# A minibinder against a putative acyl carrier protein from Lachnospiraceae

The starting design is a 76-residue minibinder that sets side chains from three helices against a largely helical patch of its target, a putative acyl carrier protein from Lachnospiraceae. Nothing here has been assayed: the structures and all effects on binding are computed predictions.

Target sequence: MDREEILEKLIPIIREVMDSQEEIDEETSMQEDLGIDSLDFYNLLGALESAFHIRMPERVLAETETVGDIADAVMKRMEKQG

Starting design: MSEEERRAKYRRMWFKARRNAPNLRLILSRLSGVPPEEIELEFIEEGEYPEVLVNTKDPEGEERLEEILAELLRVR

Predicted structure:
């Protein structure tokens, strides 16, 4: 999958996990814009691993800031594990 | 943050956890290594602060689960 395909699949996942009605794009900050908390974080981690069939260390997701950063991390994990 | 605000924020976190209890069990399993079928969760609404209790067969596993759960529910 390329980055744009990952983003298209990723954004609905984030919206569902965060229960958000906000407009989300690659520049959206998980913490500053969406207010991600610890429970949301781990729910998102599990959802990403399931949707993209990857294993992602918690640290990798914790180092991301924006939706775009998450897409890059997912893409990198898919390339190494896939 | 006032005490009233902190209590309200904690209650919202508690209800979020309760609503997503099956997923919380899976998260706890991932972080602790305890199989999910061995993790028991109990949601107690009574008292000044509602509680989430976790139990498992292995005392060392239970201690890990309790520490992880406390961190997951910590209000920032």
């Amino acid at each position: 999958m390329d980055r744009e395909e990952i983003l298209e699949k990723l954004i609905p996942i984030i919206r569902e996990v965060m229960d958000s009605q906000e407009e989300i794009d690659e520049e959206t900050s998980m913490q500053e814009d969406l207010g991600i908390d610890s429970l949301d974080f781990y729910n998102l981690l599990g959802a990403l691993e399931s949707a993209f069939h990857i294993r992602m260390p918690e640290r990798v997701l914790a180092e991301t800031e924006t939706v775009g950063d998450i897409a890059d991390a997912v893409m990198k994990r898919m390339e190494k594990q896939g | 943050m006032s005490e009233e605000e902190r209590r309200a924020k904690y209650r919202r976190m508690w209800f979020k956890a309760r609503r997503n209890a099956p997923n919380l069990r899976l998260i706890l399993s991932r972080l602790s290594g305890v199989p999910p079928e061995e993790i028991e969760l109990e949601f107690i609404e009574e008292g000044e602060y509602p509680e989430v209790l976790v139990n498992t067969k292995d005392p060392e596993g239970e201690e890990r689960l309790e520490e992880i759960l406390a961190e997951l529910l910590r209000v920032r």

From the binder's first helix, Met13 rests on target Asp37 and Leu39, while Lys16 lies against the same leucine and forms salt bridges with target Asp37 and Asp40. Binder Ile27 and Leu31, in the second helix, join Leu72 of the third around target Tyr42. Binder Arg30 pairs with target Glu49, close to the like charge of target Arg55.

## The surface around target Leu39 and Asn43, and the scaffold behind it

Trial 1 combines p.Lys16Arg, p.Asn23Thr and p.Arg76Pro, and the predicted verdict is reduced binding. Beforehand, binder Lys16 bridges two target aspartates, while Asn23 and Arg76 only graze target Asn43 and Gln31, respectively. The variant cannot be placed reliably, so its contacts are unknown. Keeping a positive charge at position 16 is not sufficient in this combination, and the starting design remains the current lead.

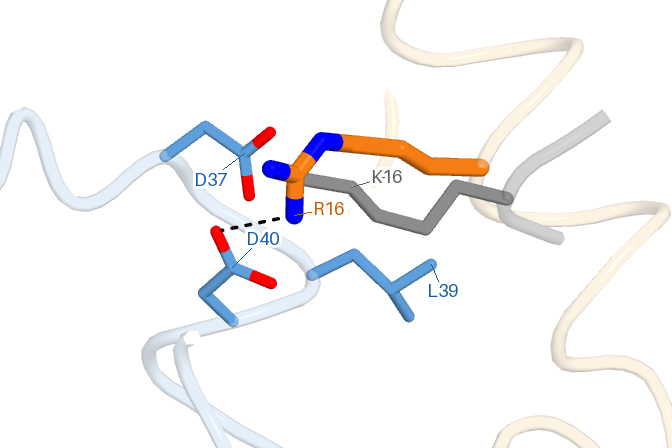
The p.Lys16Arg swap, with the old side chain in gray, the new one in orange, and target Asp37, Leu39 and Asp40 in blue. These views use one predicted model apiece and draw its polar contacts as dashes; the text counts only contacts that most of the models share.

In trial 2, the variant with p.Ala21Pro and p.Leu73Met is predicted to perform better than the current lead. Binder position 21 makes no lasting contact in either form, but Met73 brushes target Leu39, which Leu73 does not. Binder Leu72 also gains packing on target Ser38 and Leu39, and binder Arg30 on target Leu45. The longer, flexible methionine may help the third helix settle, although the proline could contribute too. Both swaps are kept.

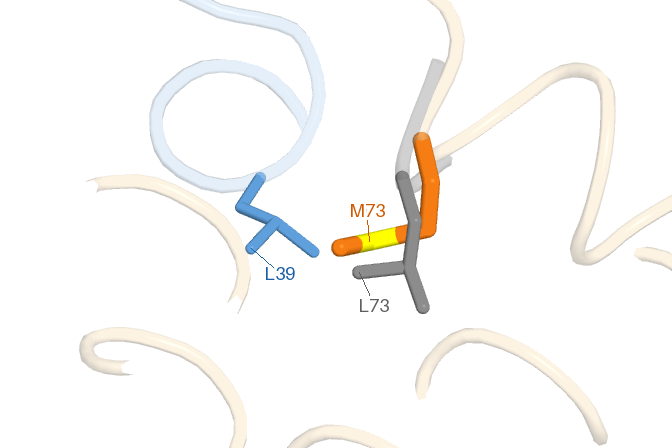
The p.Leu73Met swap beside target Leu39.

Trial 3 compares p.Asn23Ser and p.Glu40Gln with the current lead, and modelled binding is judged better. In the second helix, Ser23 preserves the hydrogen bond that Asn23 by now makes to target Asn43, while binder position 40, on the first strand, has no stable contact. Binder Arg76 gains a hydrogen bond to target Ser38 as Leu72 loses its packing on target Ser38 and Leu39. A smaller polar group may suit position 23, but neither swap is isolated. Both carry forward.

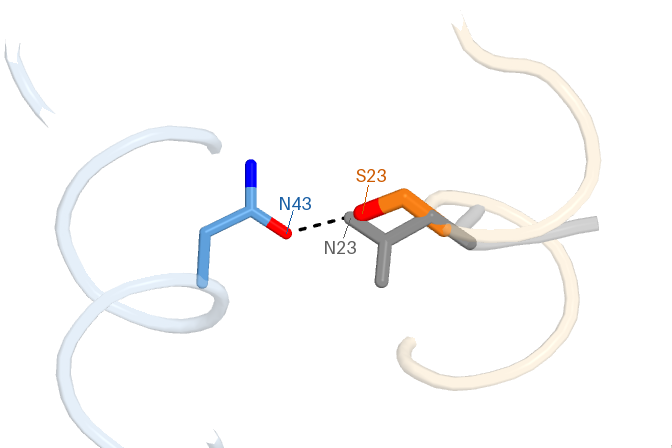
The p.Asn23Ser swap beside target Asn43.

As for p.Trp14Tyr and p.Gly47Val in trial 4, the binder ends up with worse predicted binding. Neither site, in the first helix and a loop respectively, engages the target before or after. Binder Lys16 gains packing on target Asp37 and binder Arg19 a salt bridge to target Asp19, but the hydrogen bond from Arg76 to target Ser38 disappears. Added contacts thus need not mean a better design, and the pair is dropped.

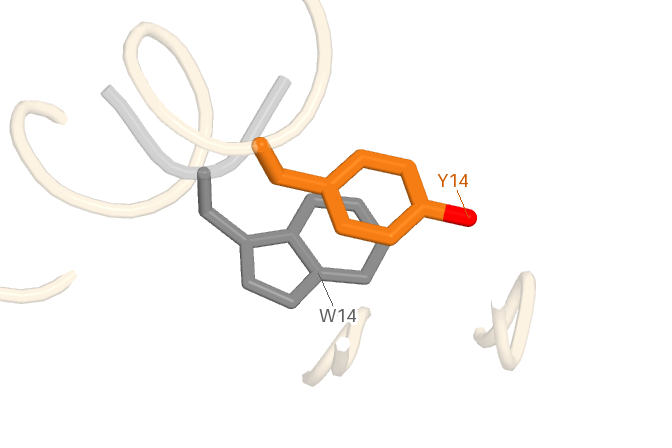
The p.Trp14Tyr swap, with no target residue near enough to draw.

Trial 5, with p.Leu24Asn and p.Arg76Asn, amounts to a large predicted setback. In the current lead, Leu24 lightly touches target Leu39 and Arg76 bonds to target Ser38; the variant has no dependable pose. Asparagine may disturb hydrophobic packing around the second helix, or be too short to replace the terminal arginine. Neither swap is retained.

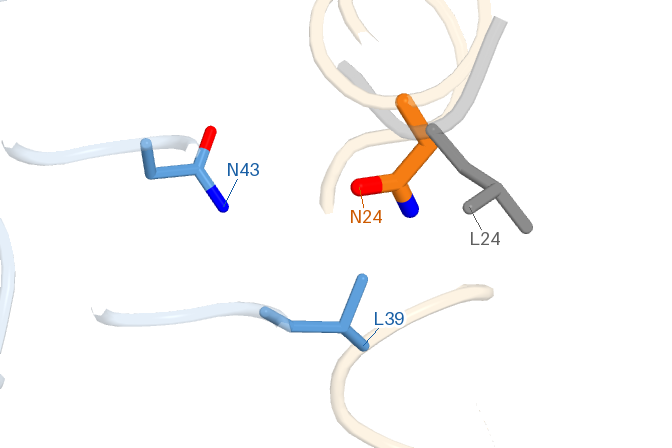
The p.Leu24Asn swap with target Leu39 and Asn43.

Trial 6 evaluates p.Trp14Tyr and p.Gly47Val again, now with p.Asn55Ser, and the computed result is a loss. None of these positions holds a target contact in either form, yet binder Arg76 again loses its bond to target Ser38. The recurrence suggests an indirect effect of the shared pair, which the added strand swap does not rescue. The current lead stands.

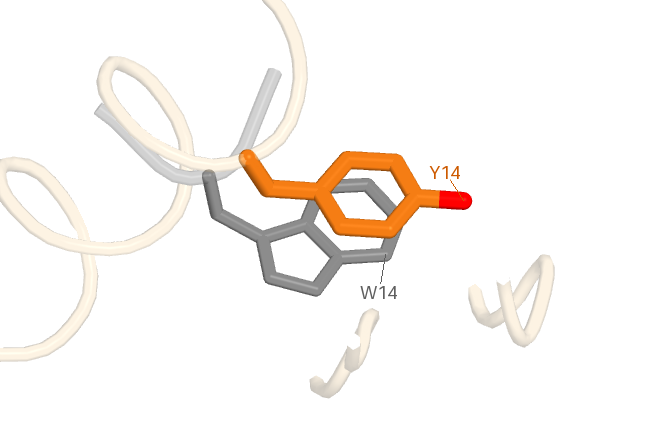
The p.Trp14Tyr swap in this variant, with no target residue within drawing range.

For trial 7, the verdict on p.Trp14Phe, p.Phe15Glu and p.Val52Ile is improved predicted binding. The first two sit in the first helix and the third on the second strand. Neither old nor new side chains touch the target consistently, so the contacts do not explain the gain. All three join the current lead.

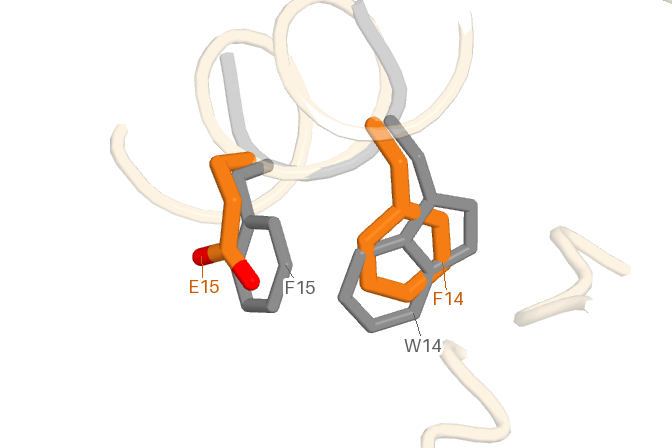
The p.Trp14Phe and p.Phe15Glu swaps, with no target residue close enough to show.

The trial 8 variant, carrying p.Pro36Ala and p.Glu45Asp, is expected to perform on par with the current lead. Both sites lie in binder loops and lack persistent target contacts before and after, which fits the neutral result. The pair is not adopted.

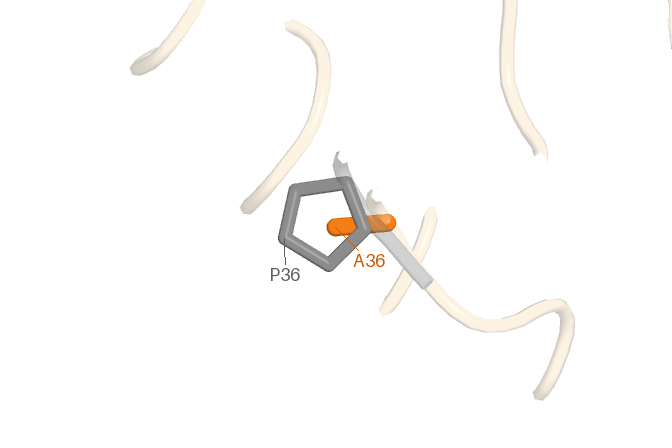
The p.Pro36Ala swap, too far from the target for any of its residues to appear.

## Around target Tyr42 and its acidic flanks

Trial 9 sets p.Met13Phe, p.Lys16Tyr and p.Ile27Asp against the current lead, and predicted binding is judged far worse. These swaps alter the packing on target Asp37 and Leu39, remove the charge that pairs with target Asp37 and Asp40, and put a carboxylate where isoleucine meets target Tyr42. No convincing complex emerges. Each change is a plausible cause, and their effects cannot be separated.

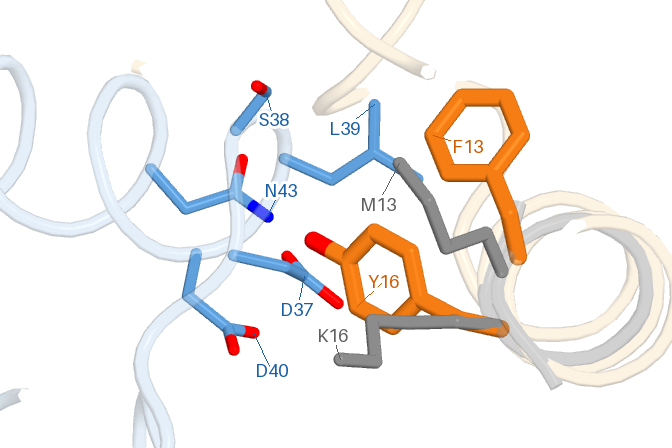
The p.Lys16Tyr and p.Met13Phe swaps, overlaid on the earlier design's pose, with target Asp37, Ser38, Leu39, Asp40 and Asn43.

With p.Met13His and p.Ile27Ser in trial 10, the design ends up binding far worse in the prediction. Binder Met13 and Ile27 ordinarily cover target Leu39 and Tyr42, and with their replacements the docking is uncertain. Both new side chains are more polar, which suggests that the retained Lys16 cannot make up for lost hydrophobic packing. The swaps are discarded.

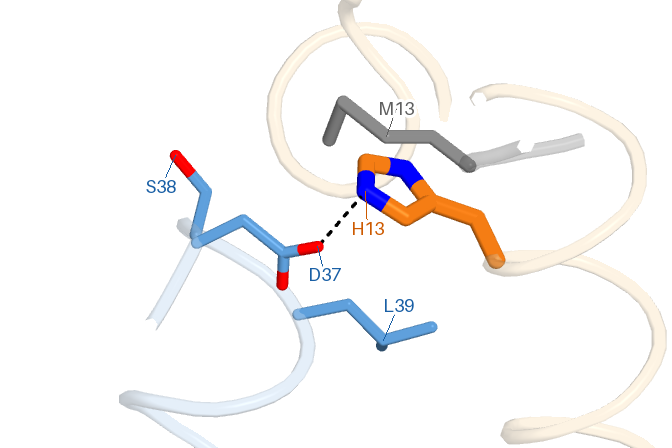
The p.Met13His swap with target Asp37, Ser38 and Leu39.

Trial 11 brings together p.Met13Leu, p.Ile27Trp and p.Arg30Lys, in sum a major computed setback. Before the swaps, Met13 lies on target Asp37 and Leu39, Ile27 on target Tyr42, and Arg30 along target Leu45 while pairing with target Glu49. Afterwards there is no trustworthy pose, although hydrophobic character and charge are broadly conserved. Shape probably matters at one or more sites: leucine branches, tryptophan is bulky, and lysine lacks the guanidinium group. The current lead is unchanged.

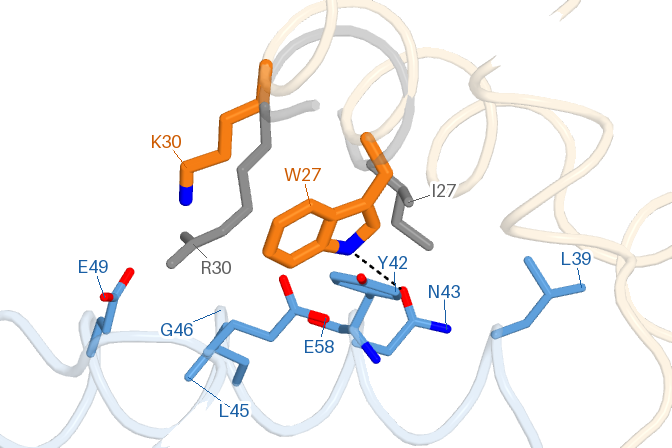
The p.Ile27Trp and p.Arg30Lys swaps among target residues including Leu39, Tyr42, Leu45 and Glu49.

Trial 12 assesses p.Arg30Glu and p.Leu31Tyr, and the prediction is a heavy loss. Glutamate would face target Glu49 with a like charge where arginine forms a salt bridge, and tyrosine may crowd target Tyr42 where leucine fits against it. Both explanations are inferred from the old contacts, since the variant's placement is unresolved. Neither swap is kept.

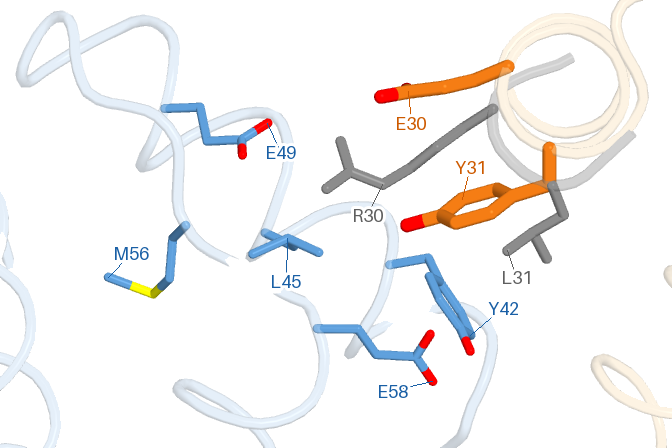
The p.Arg30Glu and p.Leu31Tyr swaps with target Tyr42, Leu45, Glu49, Met56 and Glu58.

## The binder's C-terminal end and the neighbouring helices

In trial 13, the modelled verdict on p.Leu26Lys, p.Pro36Ala and p.Val75Pro is improved binding. None of these sites has a sustained target contact before or after. However, binder Leu72 regains its packing on target Ser38 and Leu39, and Met73 now sits against that leucine. Proline in the terminal loop may restrain the end of the third helix, though lysine in the second could also suit this acidic target. All three are carried forward, with the credit unassigned.

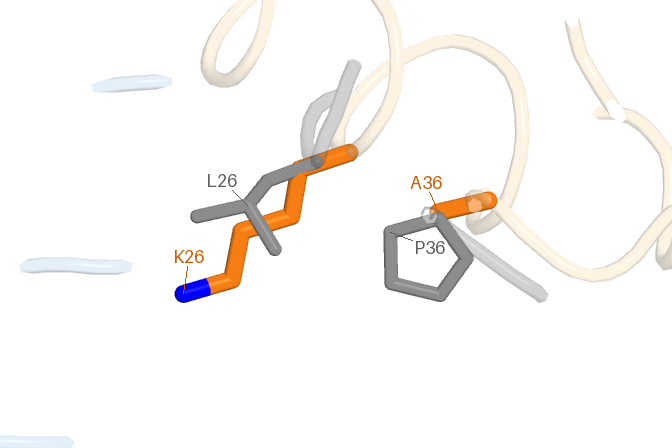
The p.Leu26Lys and p.Pro36Ala swaps, with no target residue near enough to include.

Trial 14 introduces p.Met13Ser, p.Leu31Asp and p.Leu72Lys, a variant predicted to perform far worse than the current lead. The original side chains together cover target Asp37, Ser38, Leu39 and Tyr42. Substituting a small polar residue and two charged ones probably dismantles much of this nonpolar contact surface, and no reliable binding mode is found. The swaps are set aside.

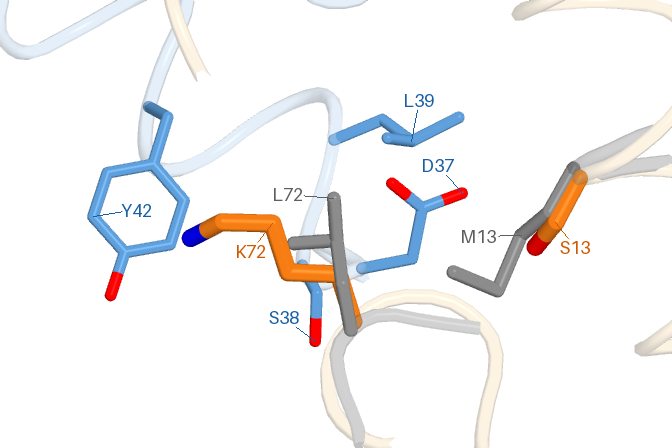
The p.Leu72Lys and p.Met13Ser swaps, superposed on the earlier design's pose, with target Asp37, Ser38, Leu39 and Tyr42.

When trial 15 weighs p.Leu72Phe and p.Arg76Ile against the current lead, computed binding is judged far worse. Phe72 meets target Ser38, Leu39 and Tyr42 just as leucine does, and Ile76 skims target Ser38, which is all Arg76 does by this stage. The visible loss is the packing of binder Met73 on target Leu39. The larger ring may displace its neighbour, but the contacts only partly account for so large a drop. The current lead stays.

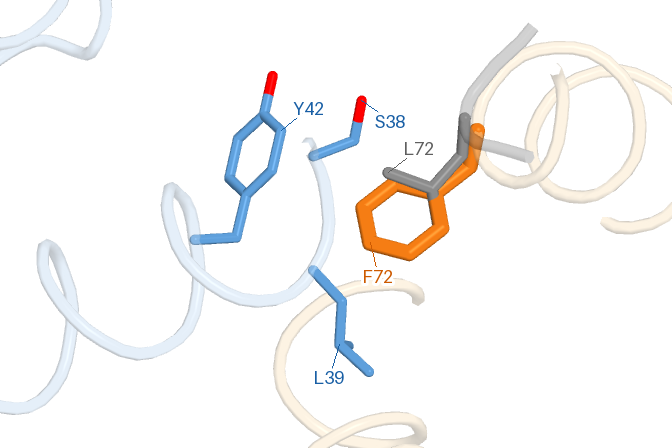
The p.Leu72Phe swap against target Ser38, Leu39 and Tyr42.

## The polar contacts and their surroundings

As for p.Lys16Asn, p.Ser23Thr and p.Arg30Tyr in trial 16, the design is expected to bind far worse. In the current lead, Lys16 pairs with target Asp37 and Asp40, and Ser23 bonds to target Asn43. Binder Arg30 engages target Leu45 and Glu49 and also donates a hydrogen bond to the backbone of target Met56. The variant cannot be docked with confidence, plausibly because both acidic sites lose their positive partners, and it is not retained.

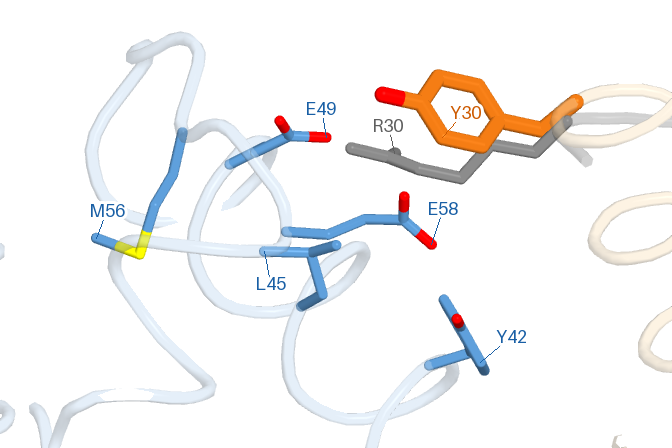
The p.Arg30Tyr swap, laid onto the earlier design's pose, with target Tyr42, Leu45, Glu49, Met56 and Glu58.

Trial 17, pairing p.Ser29Ala with p.Asn55Ser, comes out as a neutral change in predicted binding. Although binder position 29 adjoins Arg30, neither it nor position 55 on the second strand holds a target contact in either form. These small changes appear tolerated, but they are not taken up.

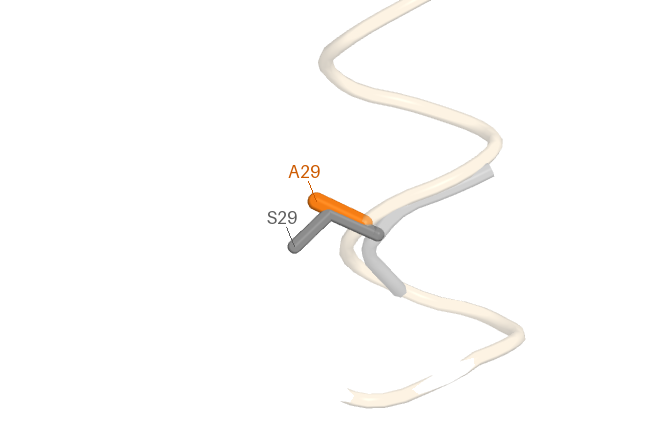
The p.Ser29Ala swap, with no target residue close enough to be drawn.

Trial 18 examines p.Lys16Ala and p.Arg76Tyr, and the modelled result is a large loss. Alanine cannot reproduce the salt bridges to target Asp37 and Asp40, whereas the replaced arginine only grazes target Ser38. That makes the lysine the likelier cause, but the variant has no well-defined pose, and every variant altered at position 76 also fares poorly. Neither swap is adopted.

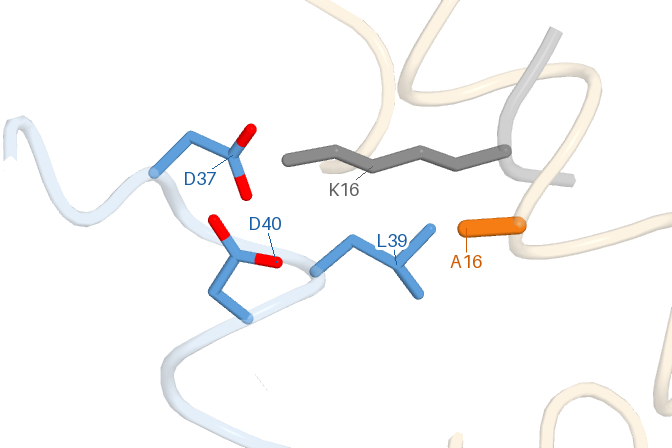
The p.Lys16Ala swap with target Asp37, Leu39 and Asp40.

## The interface as a whole

The best design overall is that of trial 13, with a confidently modelled interface and far better predicted binding than the start. It accumulates p.Trp14Phe, p.Phe15Glu, p.Ala21Pro, p.Asn23Ser, p.Leu26Lys, p.Pro36Ala, p.Glu40Gln, p.Val52Ile, p.Leu73Met and p.Val75Pro.

Final design: MSEEERRAKYRRMFEKARRNPPSLRKILSRLSGVPAEEIQLEFIEEGEYPEILVNTKDPEGEERLEEILAELMRPR

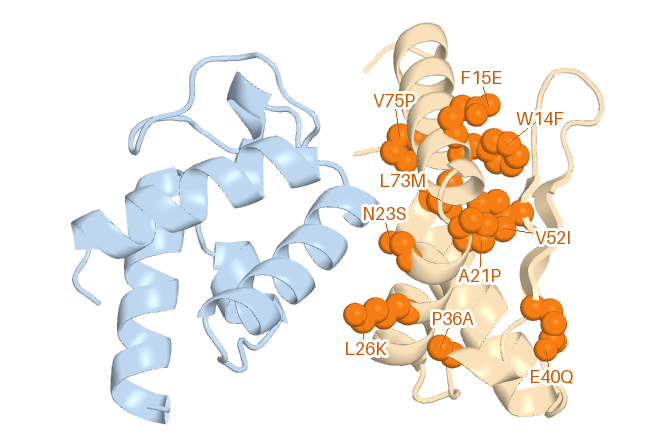
The whole final complex, with the target in pale blue, the binder in pale orange, and side chains that differ from the start as orange spheres.

The predictions favor a binder that covers target Leu39 and Tyr42 with medium-sized, nonaromatic hydrophobic side chains, here Met13, Ile27, Leu31, Leu72 and Met73. They favor positive charges on either side of this patch: Lys16 for target Asp37 and Asp40, and Arg30 for target Glu49, with further contacts to target Leu45 and the Met56 backbone. A small hydrogen-bonding residue, binder Ser23, serves target Asn43.

Because every trial changes several residues, these preferences are inferred from combinations. The predicted gains come from swaps at the rim or away from the interface that leave the original central side chains in place. The predictions favor avoiding polar, charged or bulky aromatic replacements in the hydrophobic patch, along with any removal or reversal of the charges at binder positions 16 and 30.